Fitting a helical minibinder to a mycobacterial NYN domain

The chemical problem at this site is a mixed surface. The target, an NYN domain-containing protein from Mycobacteriaceae, presents leucines and a tyrosine on a helix, beside a strand where hydrophobic and basic side chains alternate. A binder has to cover nonpolar groups without stranding the polar ones.

Target sequence: MRTKGLKARTVHLVDLENVVGSGHVTELAARRVRAVYMGTGVVAPDDHVIVGVSHHNLLAAGYGWPDAGLRVRSGADGADLVLQEVMTTENLEGRFGAAILVTGDGGFAHSVAALTGRGLPLGVIAPKGRLSAALRLAASAAREIAFTPGVNTSWSA

Starting binder, 65 residues: MENMTYEEKFFELAKLIFRAFAKELTKGQREKIDKAFEIQMKSKDGSVKDFKKALKILQEVLNSN

Predicted structure:
Amino acid sequence: MRTKGLKARTVHLVDLENVVGSGHVTELAARRVRAVYMGTGVVAPDDHVIVGVSHHNLLAAGYGWPDAGLRVRSGADGADLVLQEVMTTENLEGRFGAAILVTGDGGFAHSVAALTGRGLPLGVIAPKGRLSAALRLAASAAREIAFTPGVNTSWSA
Amino acid sequence: MENMTYEEKFFELAKLIFRAFAKELTKGQREKIDKAFEIQMKSKDGSVKDFKKALKILQEVLNSN
Repeated sequence: MRTKGLKARTVHLVDLENVVGSGHVTELAARRVRAVYMGTGVVAPDDHVIVGVSHHNLLAAGYGWPDAGLRVRSGADGADLVLQEVMTTENLEGRFGAAILVTGDGGFAHSVAALTGRGLPLGVIAPKGRLSAALRLAASAAREIAFTPGVNTSWSA
Repeated sequence: MENMTYEEKFFELAKLIFRAFAKELTKGQREKIDKAFEIQMKSKDGSVKDFKKALKILQEVLNSN
């Protein structure tokens, strides 16, 4: 049984390899991305976090982000394909009130447009400076954050 | 009917372990998981024997809690 009130939850779809900026993800990089994303406060207690990876990065993601629902697919483009499969086949619009896709990769634009067309508001959060124009246009809202706490995330004493 | 490859079965079992234990894996459990992944990755020719060995190790980790 489905009602709008019971669907207040958000599903978060994390393209971990894109956010890290590498096809090779270490456990430490996964933990860093998790800490930054969770630290934003955008994930409510009842939200679902799904992390998509290629098979080469499953172990690092499993250790670094163990509280996520992991999705894994073999091949160099496995993470992209498996997250798009989630967006297509898991009835997100019937199970959640909103979605957040965490990536800058414009290759998701069609999947984003299709999912929003089925009635699920979808925001995009991209690494600072890496949000594609296609995603910005396709999403209901878009935001950039710094996942590498670098030069601009600390004060000099 | 489930129509999963041995590789897919391995990944599903690994995902169950991470979900079941979250942040509570012991050092010994982690060493077994690392070994299972090493065996699975070395089984690049699809050796059923090595894949079954890696699966057994993951099952032992899941059952250890």

The structures are computed, and every verdict on binding is a prediction from a modelled interface, not a measurement. Substitutions always refer to the binder, and each mutant is built on and compared with the working design, the best so far.

Initially, the binder's first helix lays F11 against target H55, L58 and V72, and F18 against target L59, G62, Y63 and L70. Its second helix places F37 and M41 over the target's H55–L59 stretch.

F11W/K23V/R30L/F37H underperforms badly in silico. No reliable pose emerges, so only the old contacts offer clues. Two interface phenylalanines change at once, and leucine cannot reproduce R30's salt bridge with target E27. The blame cannot be divided among them.

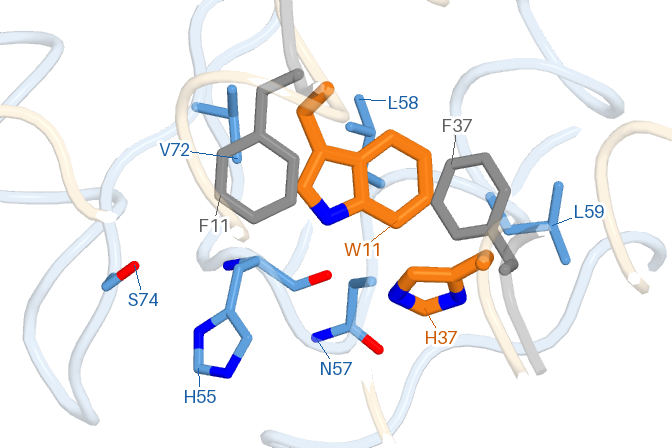
F11W and F37H, overlaid on the earlier pose near target H55, L58, L59 and V72, with old side chains gray, new ones orange and target residues blue. The close-ups each come from a single predicted structure, whose polar contacts are dashed; the description keeps to bonds found in a majority of the models.

With K15E/F18L/D34E/F37W, predicted affinity falls sharply, and the model cannot settle on a placement. K15 lay against target L70, D34 hydrogen-bonded to target Y63, and both phenylalanines covered target L59. Reshaping all four may be more than the fit allows.

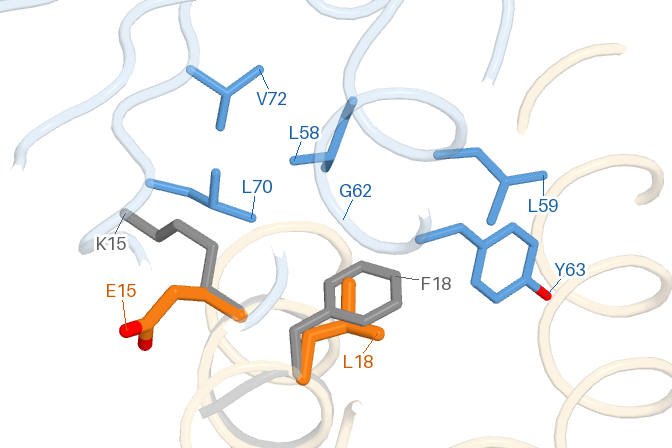
F18L and K15E, overlaid on the earlier pose near target L59, Y63 and L70.

L25I/R30M/I33M/F37Y makes the modelled interaction much weaker, again without a dependable complex. Binder L25, R30 and I33 all touched target Y63, so its surroundings are extensively altered, and methionine cannot pair with target E27.

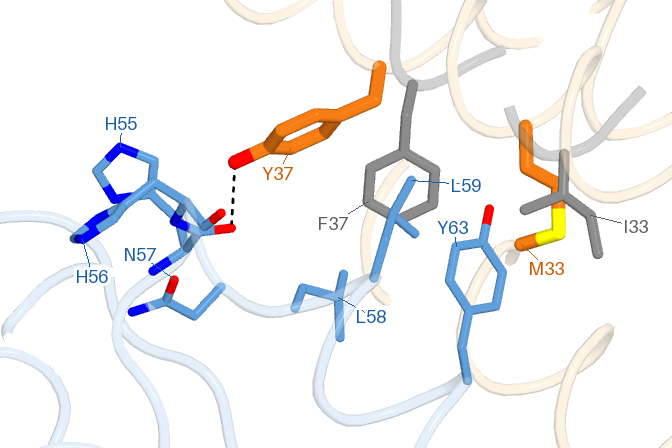
F37Y and I33M beside target L58, L59 and Y63.

Q40F outperforms the starting binder by a wide margin in silico and becomes the working design. Neither side chain at this second-helix position makes lasting contact with the target, although binder I33 now reaches target L59. Phenylalanine may improve the binder's internal packing, but the contacts alone do not explain so large a gain.

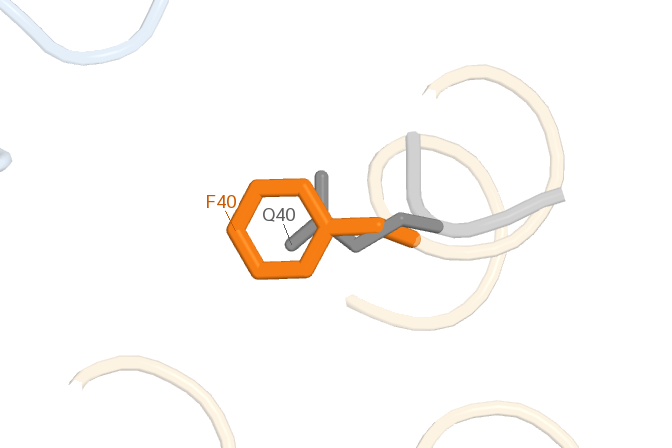
Q40F, with no target residue near enough to draw.

Predicted affinity rises with K15I/R19E/A22V/N65Q, and all four are kept. I15 offers target L70 a wholly nonpolar partner. R19 only grazed target G69, whereas E19 hydrogen-bonds to the backbone of target L70. In the binder's loop, A22 merely brushed target P66, while the larger V22 rests against both P66 and Y63. Q65 stays off the interface. The gains plausibly outweigh contacts lost by binder F11, L25 and I33, though no substitution is isolated.

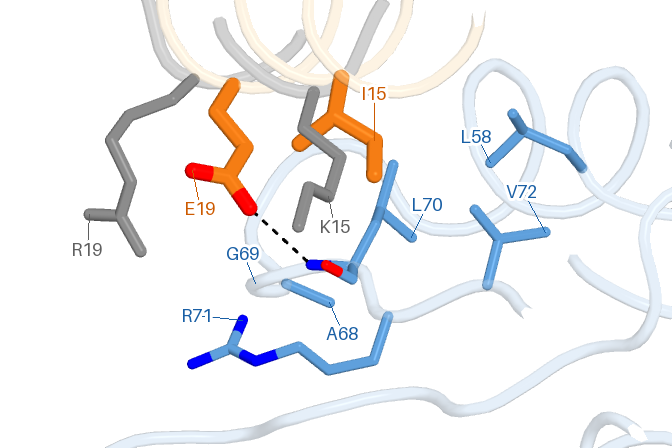
K15I and R19E beside target G69, L70 and R71.

The modelled interaction gets stronger with L16I/A20G/D50L/N63D, which becomes the working design. None of these first- and third-helix positions holds a contact with the target, before or after. Elsewhere, binder F11 gains target R73, F37 gains target H56, and K44 hydrogen-bonds to target S74. The effect looks indirect, perhaps a resettling of the helices.

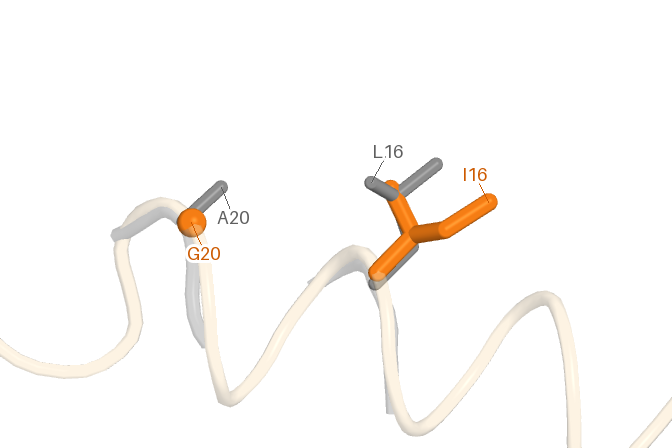
L16I and A20G, with no target residue within drawing range.

E19R lowers predicted affinity. In the working design, E19 lies against target G69, hydrogen-bonds to the L70 backbone and forms a salt bridge with R71. Arginine keeps none of this. The single reversal suggests that an acid suits this spot beside the target's basic strand, so E19 stays.

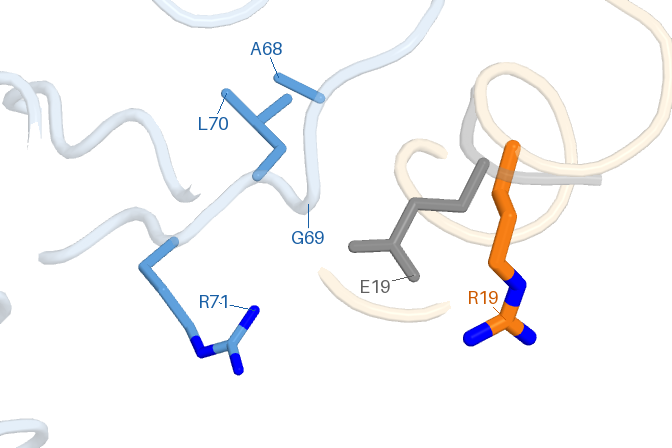
E19R next to target A68, G69, L70 and R71.

F37Y leaves predicted affinity about level and is not adopted. The ring still covers target L58 and L59, and tyrosine adds hydrogen bonds to the backbone of target H55 and H56. These may only repay the cost of taking a hydroxyl out of water.

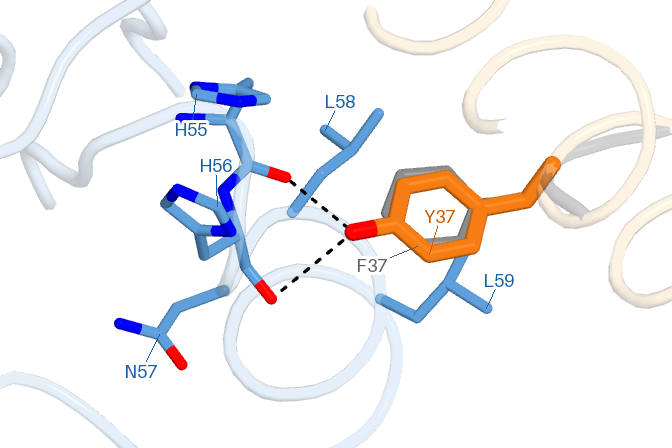
F37Y beside target H55, H56, L58 and L59.

A14G/F18M/K23R/K44P underperforms in silico. M18 keeps most of the ring's partners but loses target L58. R23 still touches target P66, yet brings its charge near target R34. P44 gives up the lysine's contacts with target H55 and S74, while position 14 only skims target L58 either way. Glycine and proline also tend to destabilize helices, so several causes are possible.

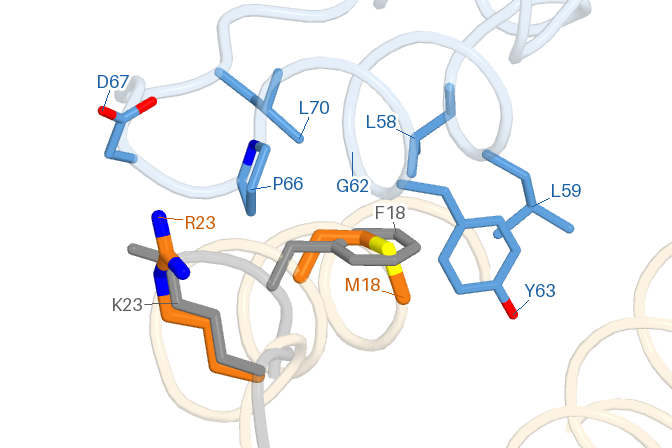
F18M and K23R near target L58, Y63, P66 and L70.

Predicted affinity drops steeply for F18L/E19D/V22A/D34S. L18 retains all the phenylalanine's partners, though perhaps less snugly. D19 keeps the charge but is apparently too short for the backbone hydrogen bond and the salt bridge with target R71. Both A22 and S34 let go of target Y63, one losing packing and the other a hydrogen bond.

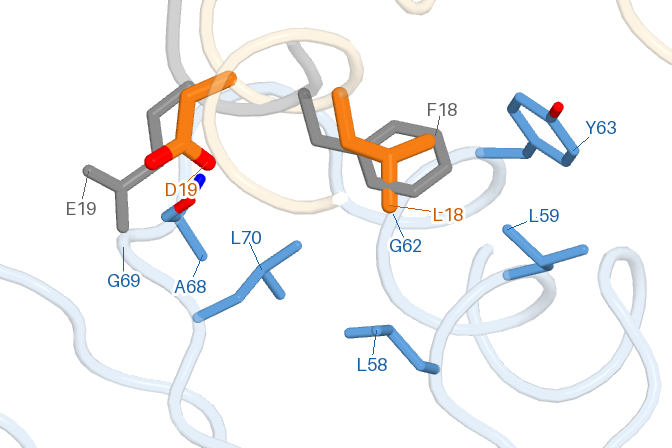
F18L and E19D near target Y63, G69 and L70.

I15P/I16L/F40Q/L50D gives a far weaker modelled interaction and no trustworthy pose. Proline replaces a partner of target L70 and probably distorts the first helix. The other three undo earlier substitutions away from the interface, including the beneficial Q40F.

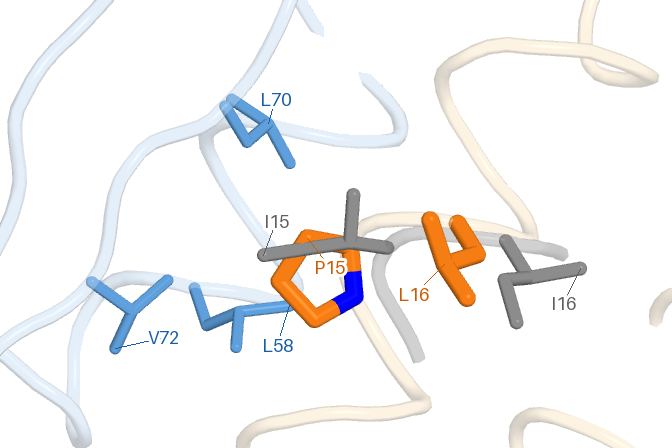
I15P and I16L near target L58, L70 and V72.

F11Q/I15E/E24S/E60D also underperforms heavily in silico. Q11 hydrogen-bonds to the backbone of target L70 and V72 and touches R71, but abandons the ring's packing on H55, V72 and R73. E15 leaves target L70, and binder E19 loses its backbone hydrogen bond. Positions 24 and 60 remain off the interface. The new polar contacts seem a poor exchange for nonpolar cover.

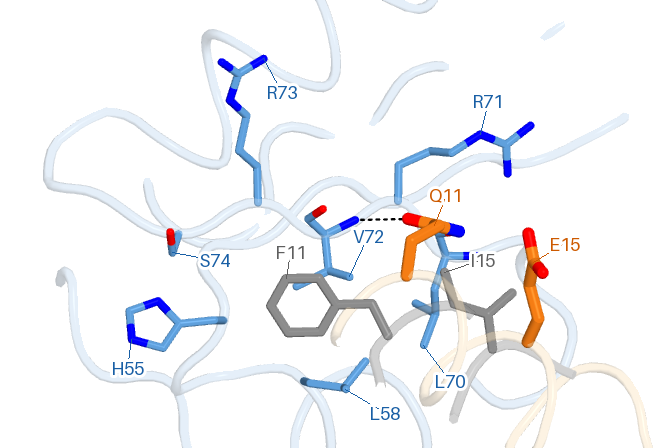
F11Q and I15E along target H55 and L70–S74.

With L25Y, the modelled interaction gets weaker. The loop leucine hardly reached target Y63, and tyrosine does pack against it, but binder V22 loses both Y63 and P66, and F11 loses target R73. The bulkier ring may shift the loop out of a better arrangement.

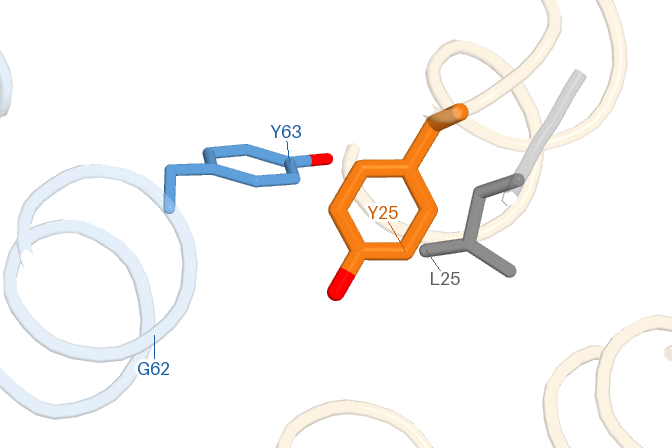
L25Y beside target G62 and Y63.

Predicted affinity falls with F37L. Phenylalanine spanned target H56, L58 and L59, while leucine reaches only L59. Since tyrosine was tolerated, this position seems to need the breadth of a ring beyond simple hydrophobicity.

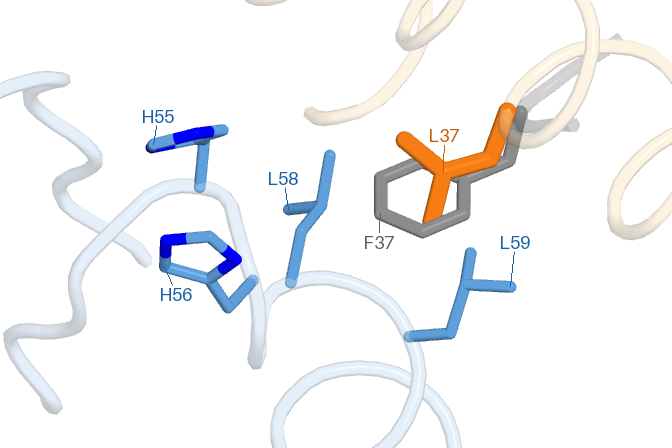
F37L facing target H55, H56, L58 and L59.

I15E/V22K/M41E/D63N weakens the modelled interaction greatly, leaving no credible placement. Charges replace three nonpolar side chains that covered target L70, Y63, P66, H55 and H56, and burying them would probably be costly. Binder position 63 had no lasting contact to lose.

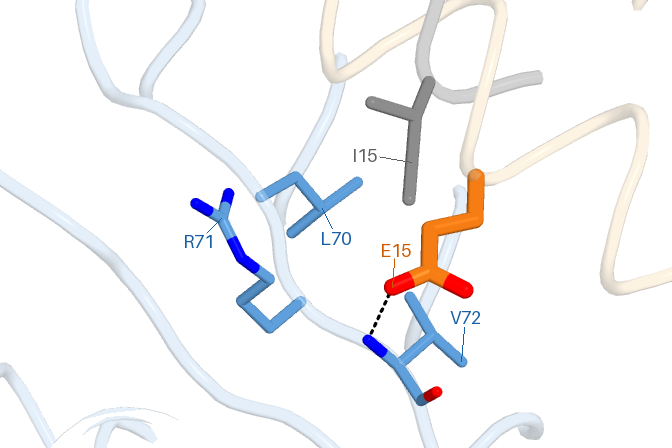
I15E beside target L70, R71 and V72.

I15F/R30K/I33V/F37Y strongly underperforms in silico, with the pose unresolved. F37Y was neutral alone, which points to the others or to the combination. F15 may crowd target L70, K30 may not match arginine's hold on target E27 and Y63, and V33 shortens a side chain that was only marginally in contact.

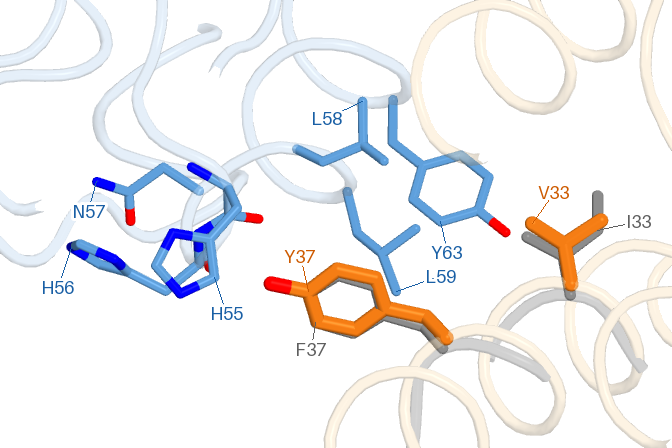
F37Y and I33V, overlaid on the earlier pose near target H56, L59 and Y63.

The best design overall carries Q40F, K15I/R19E/A22V/N65Q and L16I/A20G/D50L/N63D. It far outperforms the start in silico, with a confidently predicted interface.

Its sequence: MENMTYEEKFFELAIIIFEGFVKELTKGQREKIDKAFEIFMKSKDGSVKLFKKALKILQEVLDSQ

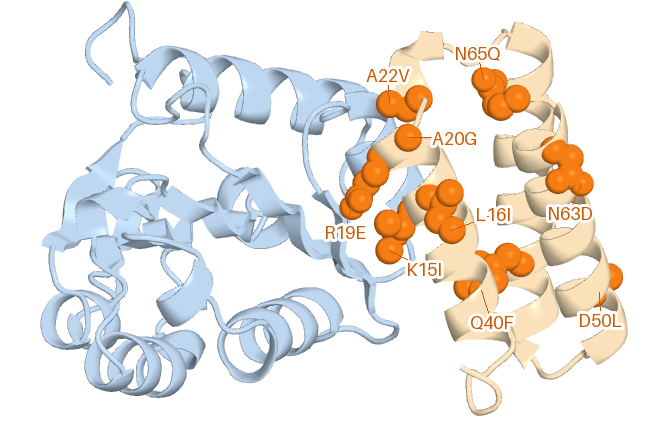
The whole final complex, with the target pale blue, the binder pale orange and side chains changed from the start as orange spheres.

For this target, the predictions favor a nonpolar center with well-placed polar edges. Binder F11, F18 and F37 cover the target's helix and strand, supported by I15, V22 and M41. Single substitutions make the clearest cases: a phenylalanine or tyrosine ring at 37, glutamate over arginine at 19 facing target R71, leucine over tyrosine at 25, and phenylalanine at 40, outside the interface. The modelled rim also pairs binder R30 with target E27, D34 with target Y63, and E7 and K44 with target S74, though none is tested alone. The predictions argue against shrinking the rings, shortening the acid at 19, placing charges on the nonpolar patch and putting proline in the helices, with the caution that most of those changes came in groups.